Mutational analysis of a nanobody designed against ribosomal protein bL21

The target was the bacterial large ribosomal subunit protein bL21: MYAIVEAGGKQHKVEVGQRVLVERIWPEAEAGTQVTFDRVLLVRTDQAVRLGNPTVAGATVKATVLRPLRGEKVIVFKKKRRKQYRRTKGHRQNLFEVRIDAIEA

The starting nanobody, numbered sequentially along its chain, was: QVQLQESGGGLVQAGGSLRLSCAASGRAISKLSIGWFRQAPGKEREFVTAISLRGGSTNYADSVKGRFTISRDNAKNTAYLQMNSLKPEDTAVYYCAGSNWYSLGPNGPYDYWGQGTQVTVSS

Modelled complex:
Amino acid sequence: MYAIVEAGGKQHKVEVGQRVLVERIWPEAEAGTQVTFDRVLLVRTDQAVRLGNPTVAGATVKATVLRPLRGEKVIVFKKKRRKQYRRTKGHRQNLFEVRIDAIEA
Amino acid sequence: QVQLQESGGGLVQAGGSLRLSCAASGRAISKLSIGWFRQAPGKEREFVTAISLRGGSTNYADSVKGRFTISRDNAKNTAYLQMNSLKPEDTAVYYCAGSNWYSLGPNGPYDYWGQGTQVTVSS
């Protein structure tokens, strides 16, 4: 059984017990906070697939925030120039590591 | 035992304003996500708005955006629904709902429900 959820403009395939990195869509949450994914796009069981239009009605994915994370820093260089003229700083995504506790439809 | 009690409903003219209250007992409201739902006669209960636990994030149904505002006062252990520019189609029983989860959607989950308060908007 799995679900596909939309979080932070990205889709995530999730299964119960899985640890998933997602954007911080619960800004005041901290480690231990119980959260939900409200936008469930698909739920797959052994018997059926429920496809949302755009979301599956009545479906909820429950999770627990394990810890905040920052994503890996990304630095962009212009390789065709001798001098490095940086207009873009490296940036890191602010993420949560969450554990999927339940998929309820 | 967590209980929610709505108040502030009544009869109001179209274009008017009304403020609903949802008093919580048995738990600090700061530990609940709070939602407002409504049910008109002969219709299914529909989502109106929600505010996350701790109160940092909100969600509004399209039909009430710009007219309704959810808020909370943790010191009074109470959530509020300010309803402005009321229309006859806003006539319904309004329910306060609470969730132990950080939830802003119609699906919740919502673990606690009030008894409802009637809002009637006349033309």

None of these binders was made or assayed, so all structures and binding effects are predictions.

Round 1. S57N in CDR2, combined with N100D and G105R in CDR3, ranked far worse than the starting design, which remained the parent. Binder Ser57 had hydrogen-bonded to target Glu28 through both side chain and backbone, Asn100 had grazed target Gln34, and the Gly105 backbone had bonded to target Asp38. The variant could not be placed reliably on the target. Arginine may have crowded the space beside Asp38, but the three effects could not be separated.

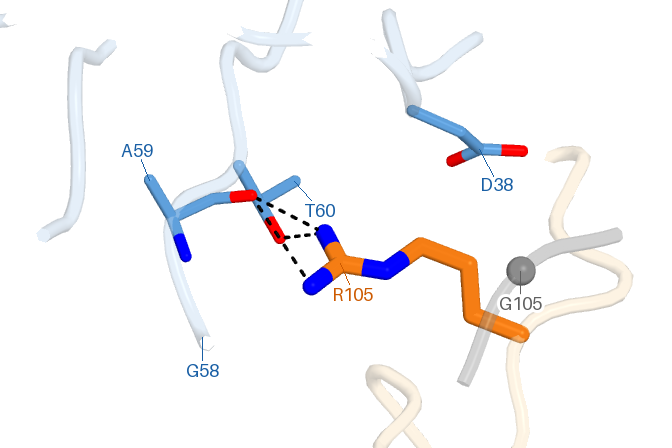
G105R is shown with the old residue in gray, the new side chain in orange, and target Asp38, Gly58, Ala59 and Thr60 in blue. Dashes in these pictures mark polar contacts in a single prediction; the discussion ignores those that don't recur across predictions.

Round 2. The adjacent CDR2 mutations S52I and L53I were predicted to destabilize the complex severely and were dropped. In the parent, Ser52 formed a hydrogen bond with Glu28 in a target loop, while Leu53 only brushed target Glu28 and Thr33. No dependable binding mode emerged for the variant. Isoleucine is bulkier than serine and has no hydroxyl to offer a carboxylate, which made position 52 a plausible source of the loss.

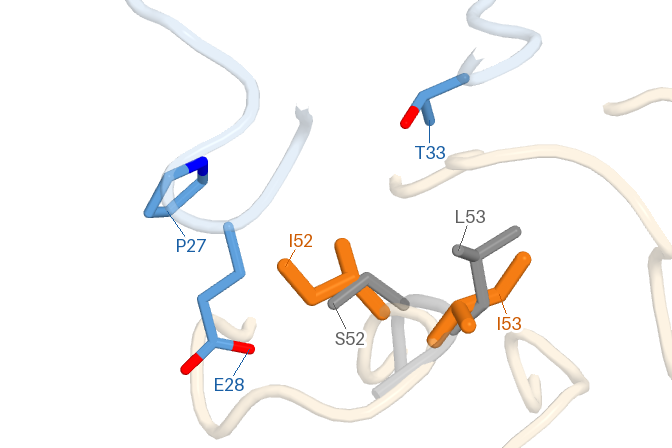
S52I and L53I are shown beside target Pro27, Glu28 and Thr33.

Round 3. A variant carrying L53V in CDR2 and N100H and P109F in CDR3 came out far behind in the prediction and was discarded. Binder Leu53 and Asn100 had made only marginal contact, whereas Pro109 had rested against Lys62 on a target strand. Replacing proline may have loosened CDR3 as well as disturbing that contact, although the modelled complex was too uncertain to show this.

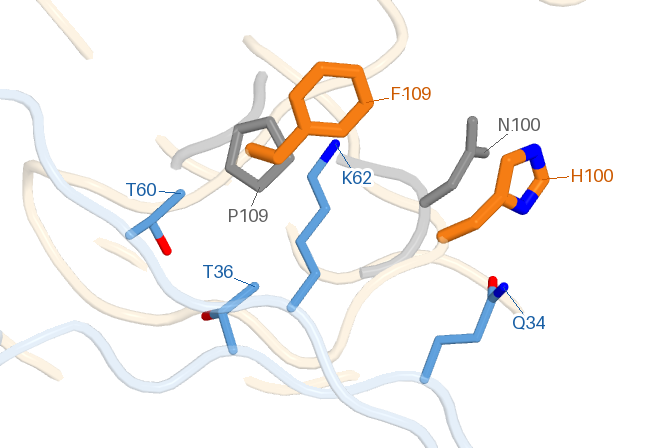
P109F and N100H appear with target Gln34, Thr36, Thr60 and Lys62.

Round 4. G56Y in CDR2, with W101Y and Y102I in CDR3, ranked far better, and this design became the parent. Binder Tyr56 kept glycine's backbone hydrogen bond to target Glu28 and added packing against Pro27 and Glu28 of that loop. Tyr101 covered the same target residues as tryptophan had: Gln34, Val35, Thr36 and Lys62. Ile102 gave up tyrosine's hydrogen bond and packing with target Glu28, still touched Trp26 and Val35, and newly reached Thr33, while its backbone stayed paired with the target strand at Gln34 and Thr36. Elsewhere, the backbones of binder Leu53 and Arg54 gained bonds to Glu28 as that of Ser57 lost its own. Binder Asn107 gained packing with target Ala59, and Arg54 lost its salt bridge to target Glu30. Better nonpolar fit probably outweighed the lost polar contacts, but no single mutation could be credited.

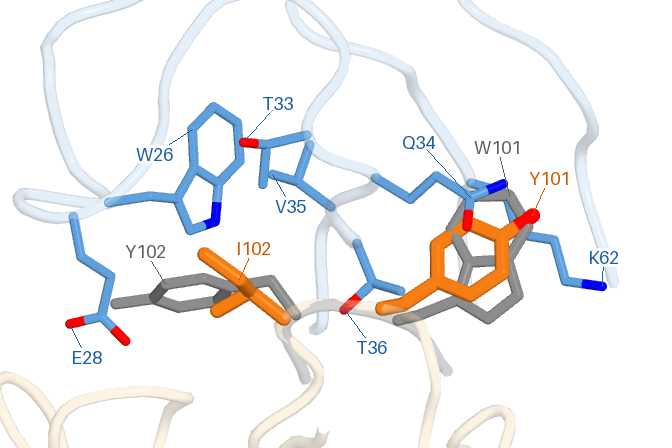
Y102I and W101Y are shown against target Trp26, Glu28, Thr33 to Thr36, and Lys62.

Round 5. Together, L53P, Y101H and P109R were predicted to destabilize the complex greatly, so the parent was retained. Binder Pro53, lacking an amide hydrogen, lost leucine's backbone bond to target Glu28, while His101 kept tyrosine's packing partners. Arg109 left target Lys62 to lie against Thr60, bond to the Gly58 backbone and form a salt bridge with Glu104. Binder Ser103 gained bonds to target Thr36 and Asp38, but Asn107 lost its hold on target Ala59, and Gly108 its backbone bond to target Thr60. The new polar contacts apparently did not compensate for the lost backbone bonds.

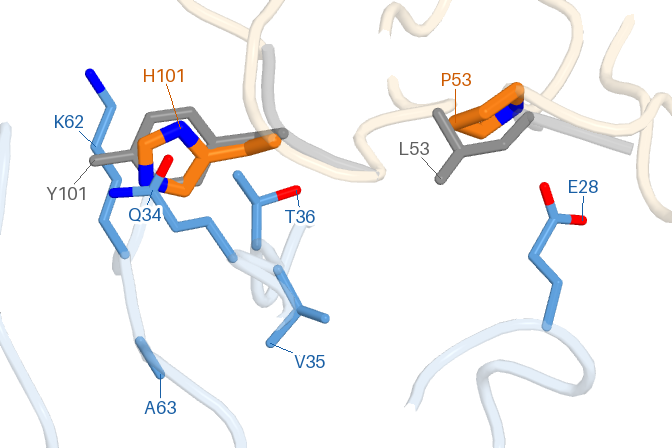
Y101H and L53P are drawn with target Glu28, Gln34 to Thr36, and Lys62.

Round 6. S52K in CDR2, joined by N107H and G108Q in CDR3, ranked far worse and was not kept. The parent used Ser52 to bond to target Glu28, Asn107 to bond to the backbone of target Gly58 and Ala59, and the Gly108 backbone to reach target Thr60. The variant had no well-defined position on the target. All three replacements were larger, and they may not have fitted these short-range contacts, even with lysine's charge complementing Glu28.

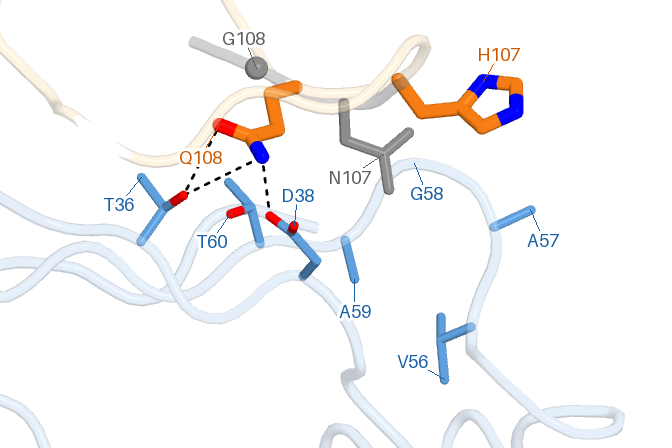
N107H and G108Q are shown near target Asp38 and Val56 to Thr60.

Round 7. The single CDR2 mutation L53F came out ahead in the prediction and was carried forward. Like leucine, Phe53 made a backbone hydrogen bond to target Glu28, and its ring added no steady target contact. In CDR3, Ser103 gained a hydrogen bond and packing with target Thr36, while Ile102 lost contact with target Val35. The contacts at position 53 did not explain the gain, which may have arisen indirectly through the shape of the binder's loops.

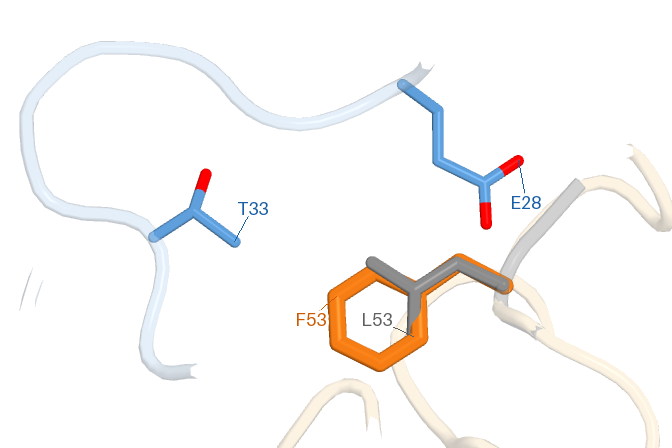
L53F is shown with target Glu28 and Thr33.

Round 8. With Y101S and L104R in CDR3, the design fell far behind in the prediction, and the parent stood. Binder Tyr101 had hydrogen-bonded to target Gln34 and lain across Gln34, Val35, Thr36 and Lys62, while the Leu104 backbone had bonded to target Asp38. No trustworthy complex was obtained. Serine was probably too small to cover that strand surface, though the arginine may also have contributed.

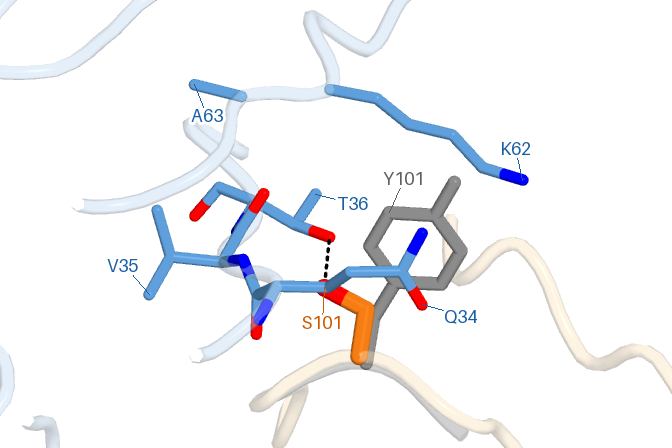
Y101S appears beside target Gln34 to Thr36, Lys62 and Ala63.

Round 9. N100H alone ranked about level with the parent and was not adopted. Histidine, like asparagine, only skimmed target Gln34, and the backbone bond from binder Gly108 to target Thr60 disappeared without evident cost. This tolerance suggested that the loss in round 3 had come mainly from L53V, P109F or both, although the parent had since changed.

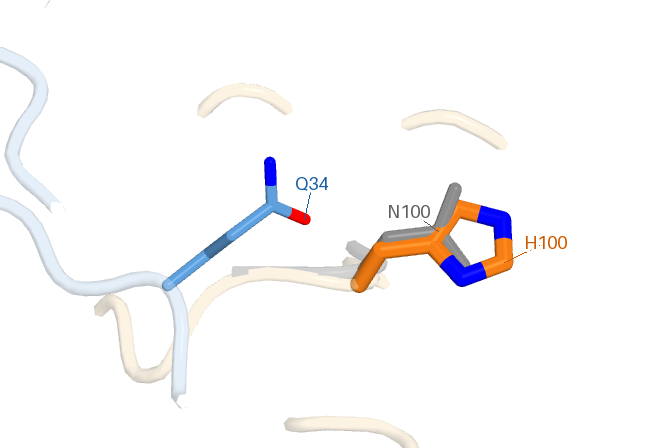
N100H is shown next to target Gln34.

Round 10. S57P in CDR2 was predicted to destabilize the complex sharply and was set aside. By this stage binder Ser57 made only glancing contact with target Pro27, so lost contacts did not account for the result, and the variant's placement was unreliable. Proline restricts the backbone and removes an amide hydrogen, which may have distorted the CDR2 segment that held target Glu28.

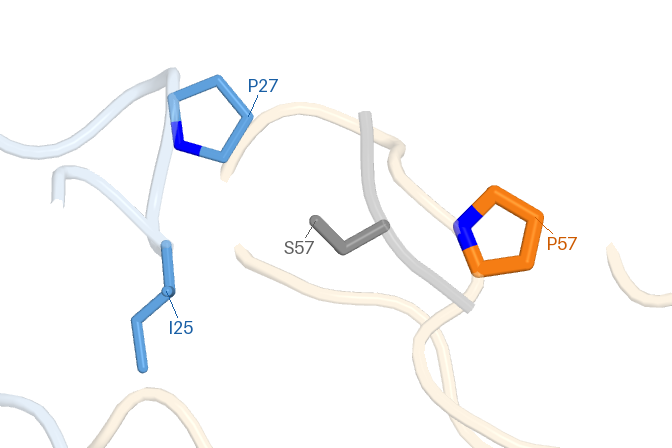
S57P is overlaid on the parent's pose, near target Ile25 and Pro27.

Round 11. Pairing Y56W with Y101D gave a design that ranked far worse, leaving the parent unchanged. Binder Tyr56 had leaned on target Pro27 and Glu28, and Tyr101 had spanned the target strands at Gln34 to Thr36 and Lys62. The new contacts could not be assigned with confidence. A short, charged aspartate was probably a poor substitute for an aromatic ring despite the nearby lysine, and the effect of tryptophan remained unresolved.

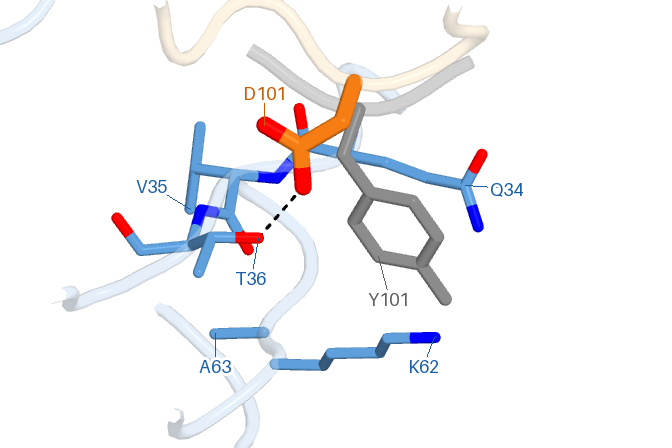
Y101D is drawn with target Gln34 to Thr36, Lys62 and Ala63.

Round 12. A28T in CDR1 and S103V in CDR3 were predicted to stabilize the complex, and both passed into the parent. Binder residue 28 had no persistent target contact as either alanine or threonine. Val103 lost serine's hydrogen bond to target Thr36 but still lay against that residue, whose methyl group can suit a nonpolar neighbour. Binder Lys31 gained a salt bridge to target Glu30, and Ile102 regained contact with target Val35. Either mutation could have produced the gain.

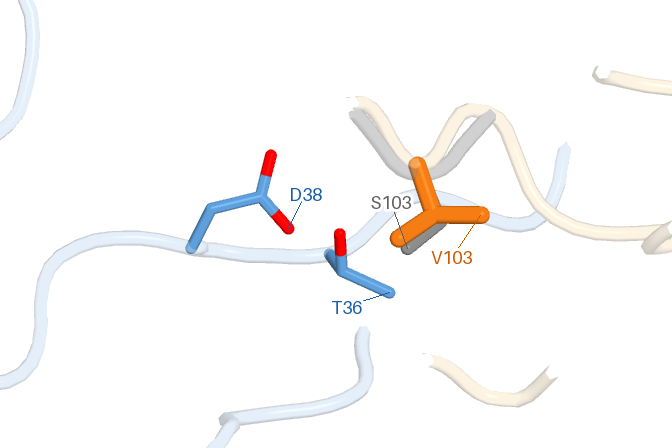
S103V is shown beside target Thr36 and Asp38.

Round 13. The CDR2 pair R54I and S57H came out far behind in the prediction and was rejected. Binder Arg54 had lain along target Glu28 and bonded to it through the backbone, whereas Ser57 had scarcely reached target Pro27. The variant settled into no credible binding mode. A branched, uncharged isoleucine may have suited the acidic target loop less well than arginine, but the histidine could not be excluded as the cause.

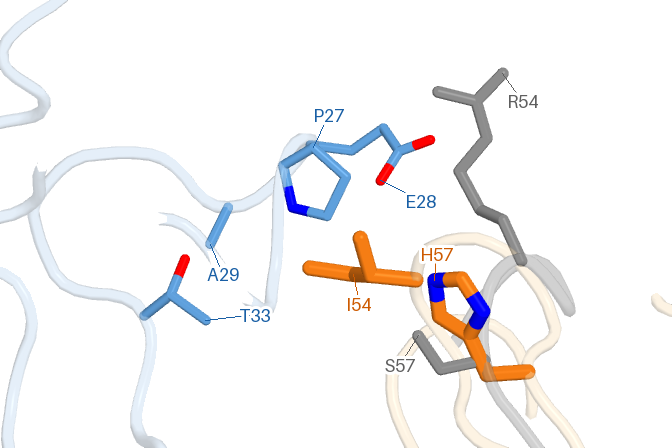
R54I and S57H appear with target Pro27, Glu28, Ala29 and Thr33.

Round 14. V103I and N107E, both in CDR3, ranked far worse and were not retained. Binder Ile103 touched target Thr36 as valine had. Glu107 stayed against target Gly58 but lost asparagine's packing with Ala59 and its hydrogen bond to that residue's backbone. Binder Ile102 also lost its backbone pairing with target Thr36, and Leu104 its backbone bond to target Asp38. Glutamate lacks asparagine's hydrogen-bond donor and may have been repelled by Asp38, although the larger isoleucine could also have displaced the loop.

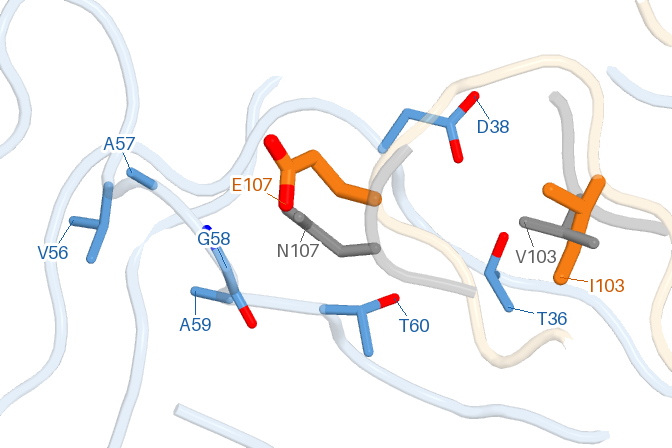
N107E and V103I are shown with target Thr36, Asp38, Gly58 and Ala59.

Round 15. The CDR3 mutations Y101V, I102V and P109D were predicted to destabilize the complex heavily, and the parent was kept. Binder Tyr101 and Pro109 had both contacted target Lys62, while Ile102 had nestled among target Trp26, Glu28, Ala29, Thr33 and Val35. The variant's geometry was uncertain. Shrinking two central side chains probably removed nonpolar contact, and losing proline may have added flexibility.

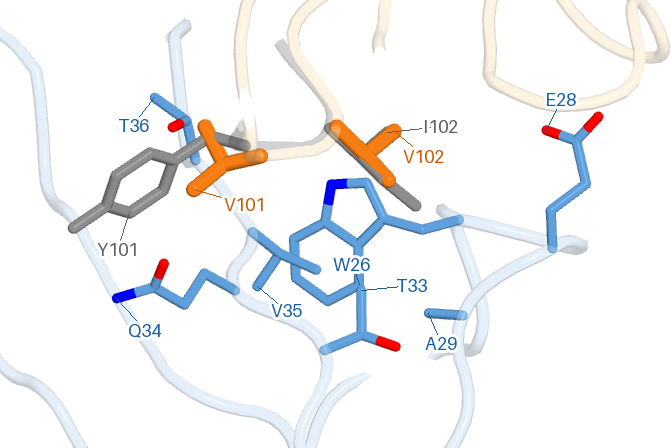
I102V and Y101V are drawn against target Trp26, Glu28, Ala29 and Thr33 to Thr36.

Round 16. On its own, S52Q ranked far worse than the parent and was discarded. It replaced the serine that bonded to target Glu28, and no convincing complex was modelled. Glutamine can also donate hydrogen bonds, so this result, alongside those for isoleucine and lysine, suggested that the position needed small size as well as polarity.

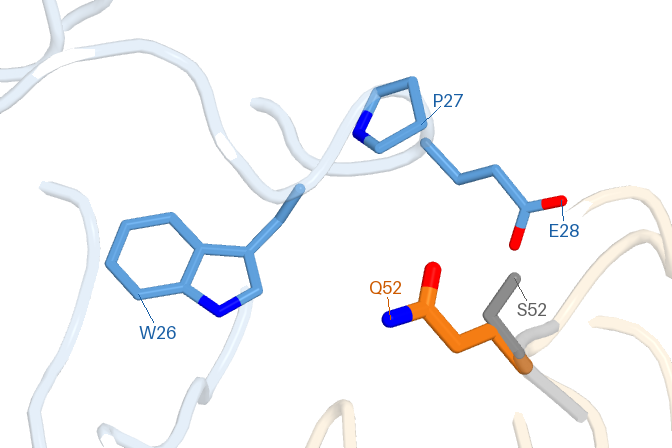
S52Q is shown near target Trp26, Pro27 and Glu28.

The best design came from round 12, carried A28T, L53F, G56Y, W101Y, Y102I and S103V, and ranked far better than the start, with a confidently predicted interface. Its sequence was: QVQLQESGGGLVQAGGSLRLSCAASGRTISKLSIGWFRQAPGKEREFVTAISFRGYSTNYADSVKGRFTISRDNAKNTAYLQMNSLKPEDTAVYYCAGSNYIVLGPNGPYDYWGQGTQVTVSS

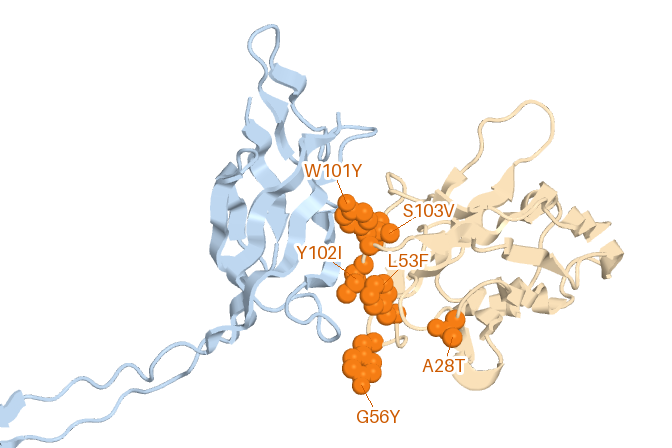
The whole final complex is shown with the target in pale blue, the binder in pale orange, and side chains that differ from the start as orange spheres.

Along the target strand from Thr33 to Thr36, the predictions favored a CDR3 that paired backbone to backbone through residue 102 and covered the surrounding side chains. The preferred combination was a large aromatic tyrosine at 101, an aliphatic isoleucine at 102 and a compact valine at 103. The rest of the loop was held by the Leu104 backbone at target Asp38, the neutral Asn107 at target Gly58 and Ala59, and Pro109 at target Lys62.

At the target's acidic loop, the predictions favored surrounding Glu28 with the small hydroxyl side chain of binder Ser52 and the backbone of residues 54 to 56. Binder Tyr56 lay against target Pro27, Lys31 paired with target Glu30, and phenylalanine at 53 appeared to help indirectly.

The clearest changes to avoid were a larger residue at binder position 52 and proline at 57. Smaller residues at 101 and replacements of Asn107 or Pro109 also ranked far worse, though only ever alongside other mutations. Overall, the predictions favored preserving the backbone hydrogen bonds of CDR3 and refining nonpolar fit over introducing new charges.